# Notebook: a two-helix minibinder against a Gracilibacteria oxidase-domain protein

## Starting design

The target was a Pyridoxamine 5'-phosphate oxidase N-terminal domain-containing protein from unclassified Candidatus Gracilibacteria, possibly one domain of a longer chain. The binder was a 63-residue minibinder. Nothing here was tested at the bench: the structures, the contacts and every effect on binding came from computation.

Target sequence: MEYTAILYELLSGNTYLSLATADENGTPWASPVVYEFDETQGNLFFISAPDSRHIRNISKNPTVAFSIYNSAQTVGNAFGIQGSGRVEEVDSMDMPAELRSSLLSKVSMIVLNRSHRFYKIMIDEIYLPHAERWKNDKPLRILVMKNNKNNP

Starting binder sequence: MSPEVKKAQAEFFKAFKEFSDFKTANGVFFEKDADSEEKRAEWRRLTKKGRTALKAYRAAMRS

Modelled complex:
């Protein structure tokens, strides 16, 4: 079992992540967003309207979780990404150009009225389920990515 | 599964095992974590190799 291969298959094989946000009272909200992965810096970029509920939540509480999985996969043998991070707005011209172009091509119909902004999830941790998680001597999850909290 | 798909899958896993071993040996997850241009260049080479093998594996599954 090669978990890095599974991670990259999931990241490149899916269009949406499910973004989990919470308001100042801890009330959770889940939002599907189209994403691009920046493996150089450890970011997930997405586009959203600034008045959307998940953007209003992150303006008060930038800590988020996210998941990425193939919803068409067979039950019982499924892999999915469980991750955490922090969100901030970014200037689109500060994104890697190929990722900006790819993201815009995927959401071109949504951004025609130019009401949307660019955001990044600065990844903190990503886990995958352990392949043998049903055995007592195996962990339930495997850490596959971690950001250094003191590294800008 | 056809022999062609099975071979492409093995090459996909092999390429990412090499990348994973590099990451473990150097204590890195992202390119920014590498502490020299030599290590950043190797990170990019291994990531490209892995992505190429993944693309070939997907193409084999569709054929």
């Amino acid at each position: 079992m090669e978990y890095t291969a599974i991670l990259y298959e999931l990241l490149s094989g899916n269009t949406y992540l499910s973004l989990a946000t919470a308001d100042e009272n801890g009330t959770p909200w889940a939002s599907p967003v189209v994403y691009e992965f920046d493996e150089t810096q450890g970011n997930l970029f997405f586009i959203s309207a600034p008045d959307s509920r998940h953007i209003r939540n992150i303006s008060k509480n930038p800590t988020v979780a996210f998941s990425i999985y193939n919803s068409a996969q067979t039950v019982g043998n499924a892999f999915g990404i469980q991750g955490s991070g922090r969100v901030e707005e970014v200037d689109s011209m500060d994104m890697p150009a190929e990722l900006r172009s790819s993201l815009l091509s995927k959401v071109s119909m949504i951004v025609l009225n130019r009401s949307h902004r660019f955001y990044k999830i600065m990844i903190d941790e990503i886990y995958l389920p352990h392949a043998e998680r049903w055995k007592n001597d195996k962990p339930l999850r495997i850490l596959v990515m971690k950001n250094n909290k003191n590294n800008p | 599964m056809s022999p062609e798909v099975k071979k492409a899958q093995a090459e996909f896993f092999k390429a990412f095992k090499e990348f994973s071993d590099f990451k473990t040996a150097n204590g890195v997850f992202f390119e920014k974590d590498a502490d020299s241009e030599e290590k950043r260049a190797e990170w990019r080479r291994l990531t490209k190799k892995g992505r190429t093998a993944l693309k070939a594996y997907r193409a084999a599954m569709r054929s």

The starting design was modelled as two helices joined by a loop. On helix 1, binder residues F12, F13, F16 and F19 formed a greasy stripe along the target's first helix, touching T4, A5 and Y8. In the loop, F29 and F30 sat among target strand residues, including G42, I123, V144 and M145, while E31 and K32 paired backbone to backbone with the target's E39 and T40. On helix 2, W43 lay against target E39, R51 formed a salt bridge with that same glutamate, L54 rested on target E9, and R58 hydrogen-bonded to S12 and to the backbone of E9.

This design was the first template. Each variant below carried one edit and was compared with the template of the moment.

## Variant 1: M61→R

Near the end of helix 2, methionine 61 became arginine. The edit was predicted to be neutral for binding, and the template stayed as it was.

M61 had no lasting contact with the target. R61 formed a salt bridge with target E9, and neighboring R58 also settled against S12. Opposite charges suit each other here, but a salt bridge at the rim of an interface may repay little more than the cost of stripping water from both partners.

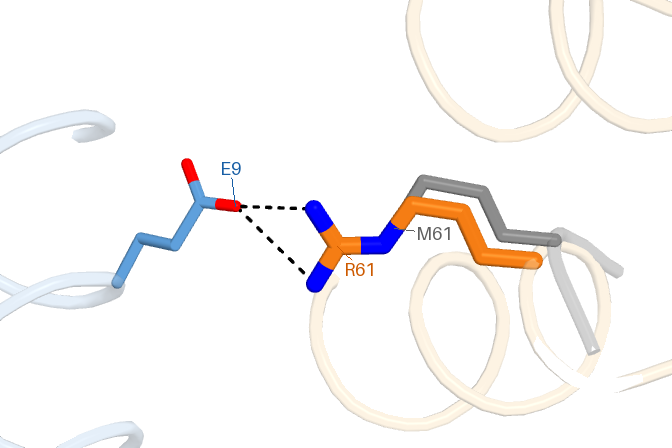
Close-up of M61→R with target residue E9; the old side chain is gray, the new one orange and the target's residues blue. In every panel, a dashed line is a polar contact in that particular model; the description keeps to bonds found in a majority of the models.

## Variant 2: W43→Q

At the start of helix 2, tryptophan 43 became glutamine. The variant was predicted to underperform the template, which was kept.

W43 had lain against target E39, and Q43 held no steady contact. F12 gained E9, K23 gained a hydrogen bond to the backbone of V144, and F29 shifted toward Y8 while leaving V144 and K146. The likely reason for the loss is that a small polar side chain could not replace the broad, mostly apolar surface of tryptophan.

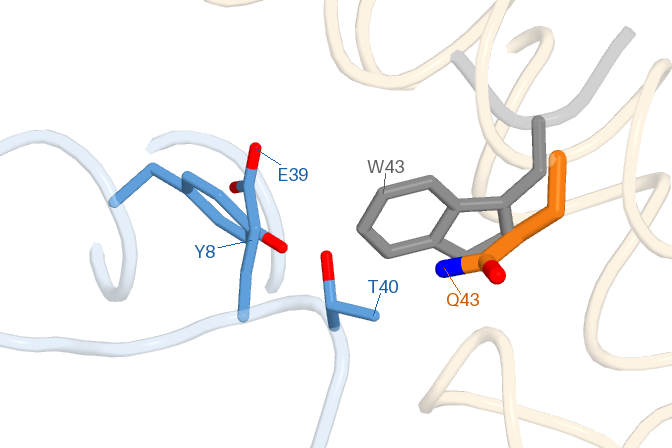
Close-up of W43→Q with target residues Y8, E39 and T40.

## Variant 3: T47→L

One turn further along helix 2, threonine 47 became leucine. According to the prediction, the edit made the binder better at holding the target, so T47→L was carried forward into a new template.

T47 had only grazed target Y8 and E39, whereas L47 lay firmly against both. Elsewhere F12 reached E9 and K17 reached E2, while F19 let go of T4 and F30 of Q41. The gain probably came from leucine's larger apolar surface, which suits the ring of Y8.

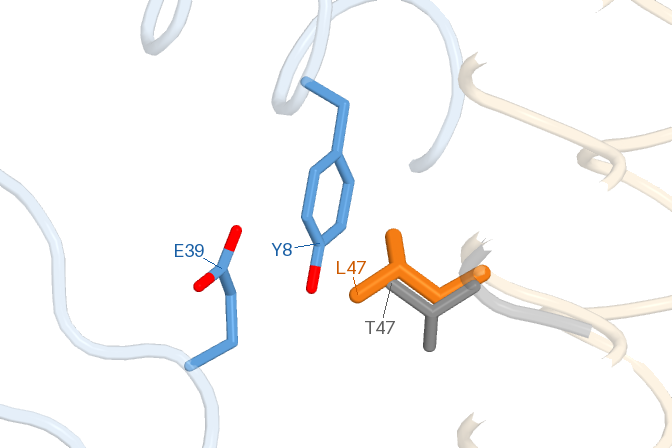
Close-up of T47→L with target residues Y8 and E39.

## Variant 4: M61→R

The arginine edit at position 61 was repeated, now beside L47. The complex was predicted to stay about as strong as before, and the template did not change.

M61 again had no steady partner, and R61 again formed a salt bridge with target E9. The same contact brought no predicted gain in either background, which fits the idea that this charge pair sits where it adds little.

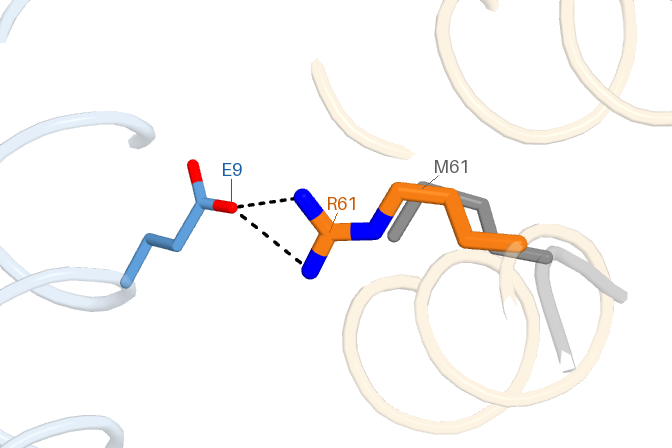
Close-up of M61→R, in the template carrying L47, with target residue E9.

## Variant 5: F30→H

In the loop, phenylalanine 30 became histidine. Compared with the template, the variant was predicted to give much looser binding, and it was set aside.

F30 had been nested among target F37, E39, G42, M145 and N147. H30 kept G42, M145 and N147 and added Q41, but lost F37 and E39. Around it, F29 left V144, and E31 lost its backbone pairing with E39 and its hydrogen bond to T40. Histidine is smaller and more polar than phenylalanine, which probably suits this largely apolar pocket poorly.

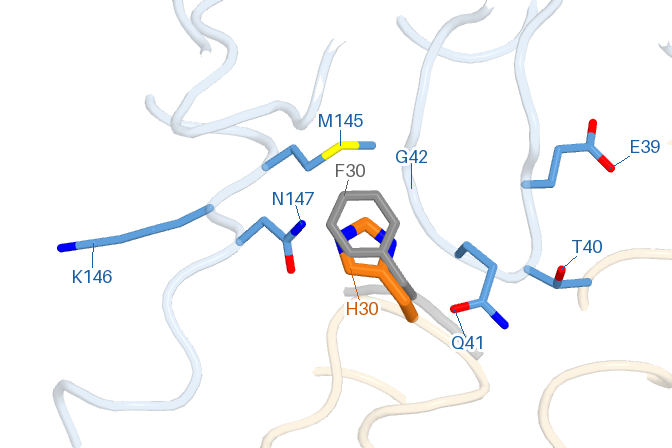
Close-up of F30→H with target residues E39, T40, Q41, G42, M145, K146 and N147.

## Variant 6: S20→A

Toward the end of helix 1, serine 20 became alanine. Binding to the target was predicted to be unaffected, and S20 stayed in the template.

S20 had hydrogen-bonded to target T4. A20, which has no hydroxyl, only brushed E2 and T4, while K23 picked up a hydrogen bond to Y8. That new bond may have offset the lost one.

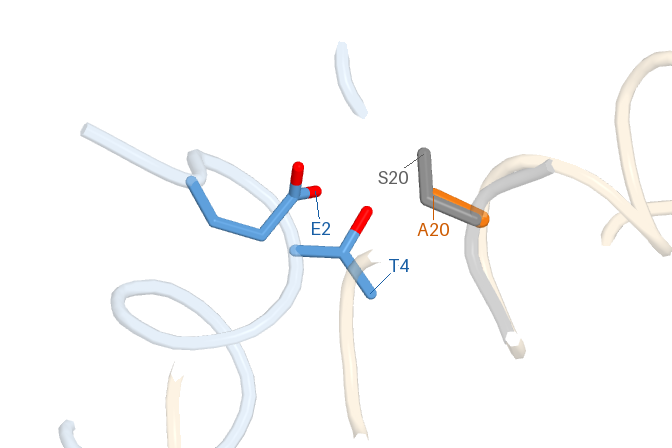
Close-up of S20→A with target residues E2 and T4.

## Variant 7: K17→S

On helix 1, lysine 17 became serine. The edit was computed to be neutral for binding, and the template was kept.

K17 had rested against target E2, and the shorter S17 scarcely reached it. K32, in the loop, gained a hydrogen bond to the backbone of Q41. The lysine's contact was probably a loose one at the edge, worth little when lost.

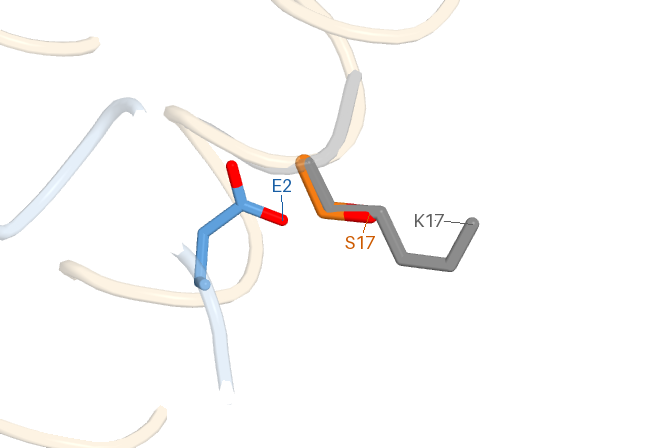
Close-up of K17→S with target residue E2.

## Variant 8: W43→L

Position 43 was revisited, this time with leucine replacing tryptophan. The variant was predicted to parallel the template, which stayed in place.

L43 lost the contact with target E39. F30 also left E39, as did the backbone pairing of E31 and the salt bridge of R51, and E31 now sat near E39 with like charge. F19 regained T4. These losses would suggest a weaker complex, so the contacts do not explain the level result. Leucine did at least keep the position apolar, unlike glutamine.

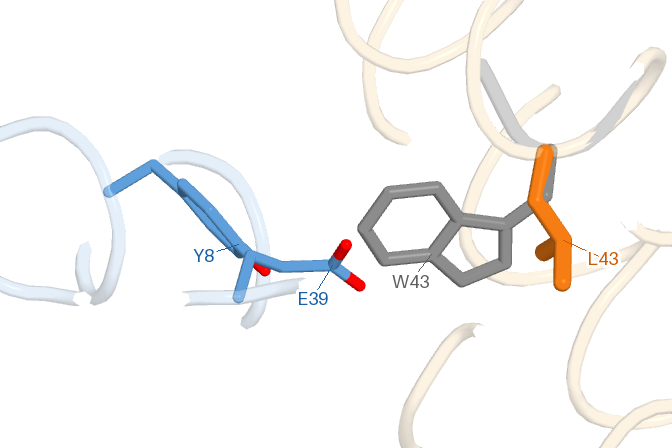
Close-up of W43→L with target residues Y8 and E39.

## Variant 9: R51→K

In the middle of helix 2, arginine 51 became lysine. The prediction made the binder no better or worse at holding the target, and R51 remained.

Both side chains formed a salt bridge with target E39. F19 gained T4, while E31 lost its backbone pairing with E39. Keeping the positive charge was probably what mattered.

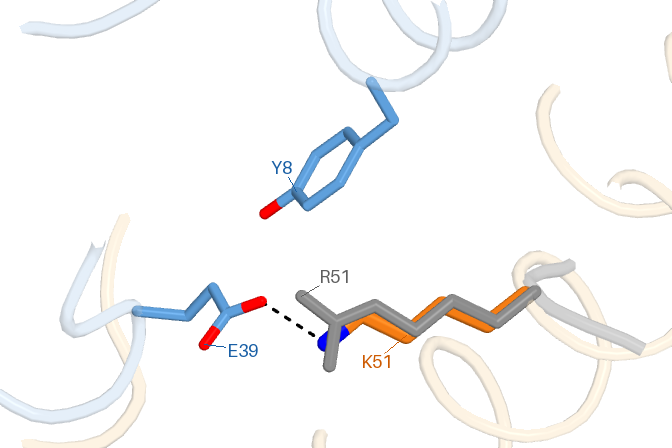
Close-up of R51→K with target residues Y8 and E39.

## Variant 10: K23→Q

At the end of helix 1, lysine 23 became glutamine. The complex was predicted to strengthen, and K23→Q joined T47→L in the template.

The position itself explains little: K23 had grazed target T4 and Y8, and Q23 grazed only T4. The gains lay nearby, where F19 returned to T4 and S20 settled against T4 and hydrogen-bonded to E2. Removing a charge that had no partner may have helped, though the contacts do not prove it.

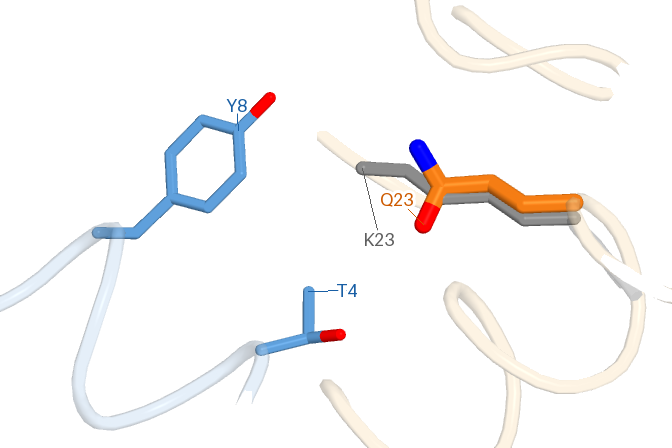
Close-up of K23→Q with target residues T4 and Y8.

## Variant 11: K32→Y

In the loop, lysine 32 became tyrosine. Compared with the template, the edit was predicted to produce far looser binding, and it was dropped.

K32 had paired backbone to backbone with target T40, lain against Q41 and hydrogen-bonded to N147. Y32 kept only Q41. F30 and the backbone of E31 both left E39, and E31 lost its hydrogen bond to T40, while W43 gained T40. The bulky ring probably did not fit where a slim, charged chain had run.

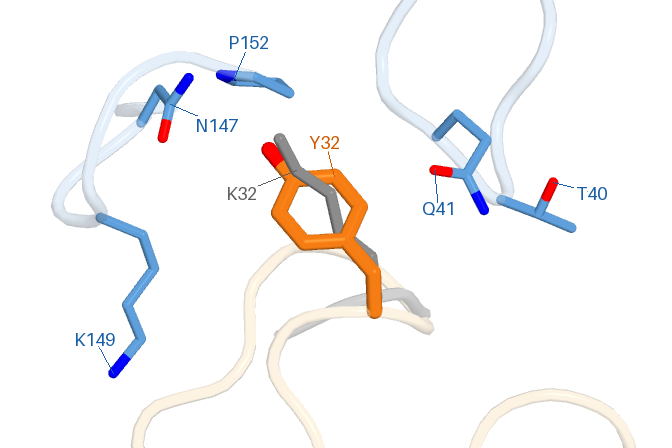
Close-up of K32→Y with target residues T40, Q41, N147, K149 and P152.

## Variant 12: E31→Q

Next door in the loop, glutamate 31 became glutamine. Binding was predicted to be unaffected, and the template was unchanged.

Q31 reproduced the whole pattern of E31: backbone pairing with target E39 and T40, plus a hydrogen bond to T40 and close contact with it. The two side chains are nearly the same size, so the negative charge seems not to be needed.

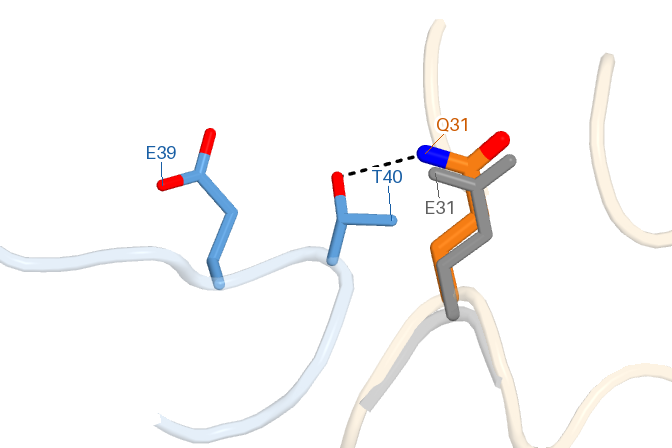
Close-up of E31→Q with target residues E39 and T40.

## Variant 13: F30→L

Position 30 was revisited with leucine in place of phenylalanine. The edit was predicted to be neutral for binding, and F30 stayed.

L30 held on to target E39, G42, M145 and N147 but gave up Q41 and I123, and E31 lost its backbone pairing with T40. Leucine, unlike histidine, is fully apolar, which probably let it stand in for the aromatic ring.

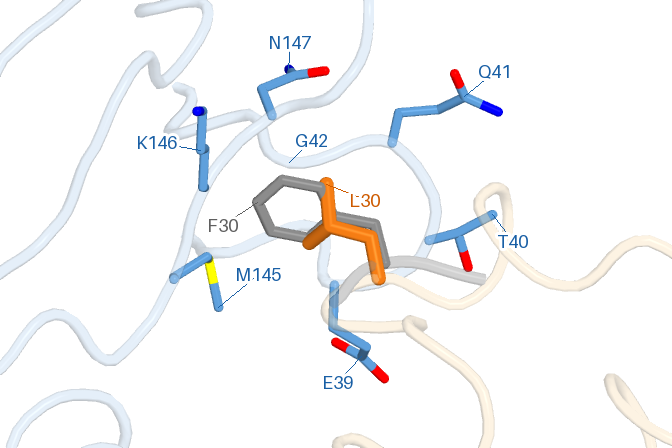
Close-up of F30→L with target residues E39, T40, Q41, G42, M145, K146 and N147.

## Variant 14: R51→K

The lysine edit at position 51 was repeated, now beside Q23. The variant was predicted to parallel the template, which was kept.

R51 and K51 both lay against target Y8 and formed a salt bridge with E39. As before, either positive side chain appeared to serve.

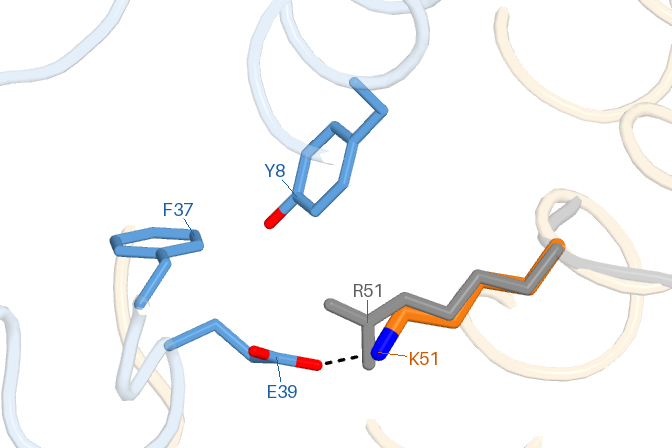
Close-up of R51→K, in the template carrying L47 and Q23, with target residues Y8, F37 and E39.

## Variant 15: F19→K

On helix 1, phenylalanine 19 became lysine. According to the prediction, the binder became far worse at holding the target, and the edit was rejected.

F19 had covered target T4 and Y8, while K19 held nothing steadily. S20 lost its contacts with E2 and T4, and F13 gained the target's M1. A charged chain probably could not replace the apolar ring against Y8.

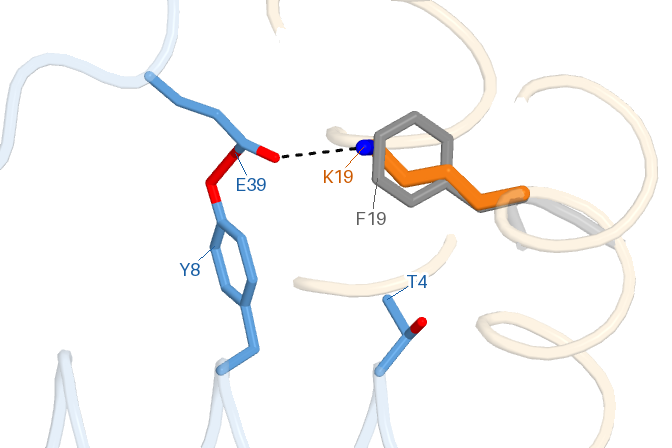
Close-up of F19→K with target residues T4, Y8 and E39.

## Variant 16: L47→Y

At position 47, the leucine carried in the template became tyrosine. The complex was predicted to weaken, and L47 was retained.

Y47 still lay against target Y8 and E39. Around it, however, F19 left T4, and both F30 and the backbone of E31 left E39, while the backbone of G27 gained a hydrogen bond to N148. The larger ring may have crowded its neighbors.

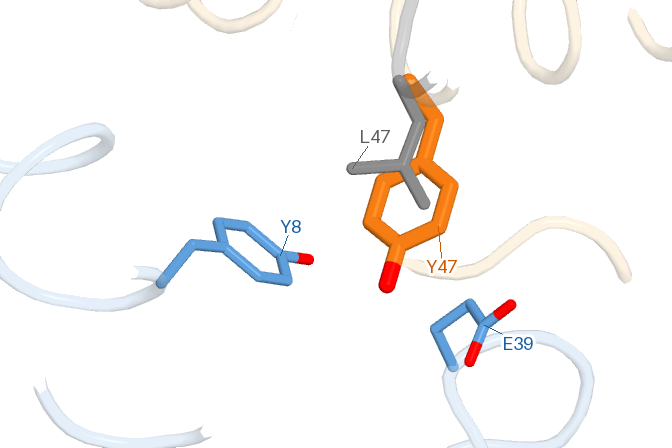
Close-up of L47→Y with target residues Y8 and E39.

## Variant 17: W43→Y

Position 43 came up again, with tyrosine replacing tryptophan. Compared with the template, the edit was predicted to produce tighter binding, and W43→Y was carried forward alongside L47 and Q23.

Y43 touched target Y8 and E39 only lightly, where W43 had rested on E39. K32 gained a hydrogen bond to the backbone of Q41, and E31 lost its backbone pairing with T40. These mixed changes do not clearly explain the gain.

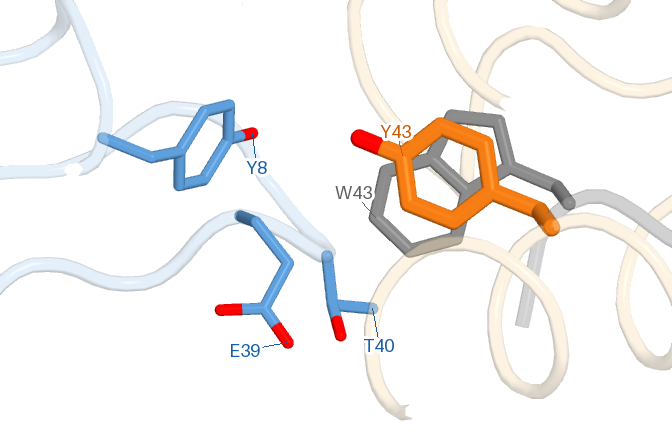
Close-up of W43→Y with target residues Y8, E39 and T40.

## Variant 18: F16→Y

In the middle of helix 1, phenylalanine 16 became tyrosine. Binding was predicted to be greatly diminished, and F16 stayed.

Y16 kept the same neighbors as F16: target T4, A5 and Y8. Elsewhere S20 lost its hydrogen bond to E2, F30 lost I123, and E31 lost its hydrogen bond to T40. The added hydroxyl was probably unwelcome in a tight, apolar spot.

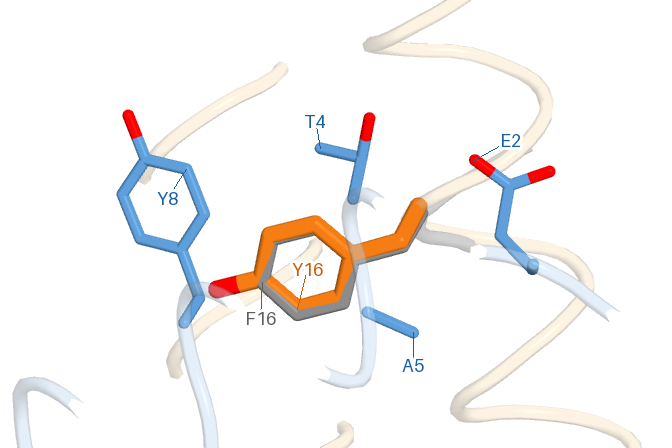
Close-up of F16→Y with target residues E2, T4, A5 and Y8.

## Variant 19: F12→L

Near the start of the stripe on helix 1, phenylalanine 12 became leucine. The edit was predicted to be destabilizing for binding, and the template was kept.

F12 had touched target A5 and E9, and L12 kept only A5. K32 also lost its hydrogen bond to the backbone of Q41. The smaller side chain probably covered less of the target's helix.

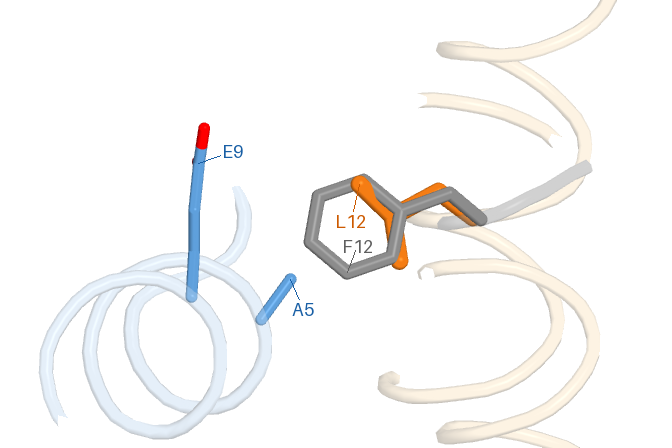
Close-up of F12→L with target residues A5 and E9.

## The best design

The best design carried T47→L, K23→Q and W43→Y, and it was predicted to bind far better than the starting design.

Best binder sequence: MSPEVKKAQAEFFKAFKEFSDFQTANGVFFEKDADSEEKRAEYRRLLKKGRTALKAYRAAMRS

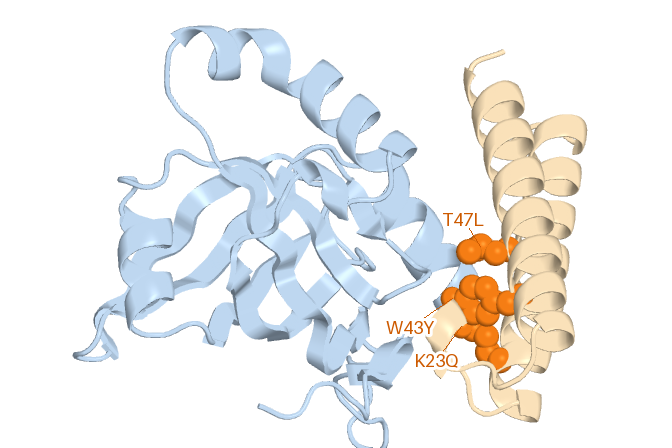
The whole final complex, with the target pale blue, the binder pale orange and the side chains that differ from the start shown as orange spheres.

## What this target wants from a binder

The predictions favor an apolar stripe on helix 1 against the target's T4, A5, Y8 and E9. F12, F16 and F19 each lost ground when edited: position 12 favored phenylalanine over leucine, position 16 did not tolerate an added hydroxyl, and position 19 did not tolerate a charge. F13 lies in the same stripe but was never varied.

In the loop, position 30 needs an apolar side chain for the pocket around G42 and M145. Phenylalanine and leucine were predicted to do equally well, and histidine badly. K32 is best left alone, since tyrosine there cost contacts with T40 and N147. At position 31, glutamate and glutamine served alike.

On helix 2, position 47 favored leucine, with threonine too slight and tyrosine worse. Position 51 needs a positive charge facing E39, and either arginine or lysine supplied it. Position 43 favored tyrosine and disfavored glutamine, but its variants were tried in different templates and the contacts leave the ranking partly unexplained. The benefit of glutamine at position 23 is similarly uncertain in cause.

Edits at the rim changed little: a new salt bridge from position 61 to E9, or the loss of side-chain contacts at positions 17 and 20. The predictions favor filling the apolar surface first, keeping polar or charged groups out of it, and expecting little from extra charge pairs at the edge.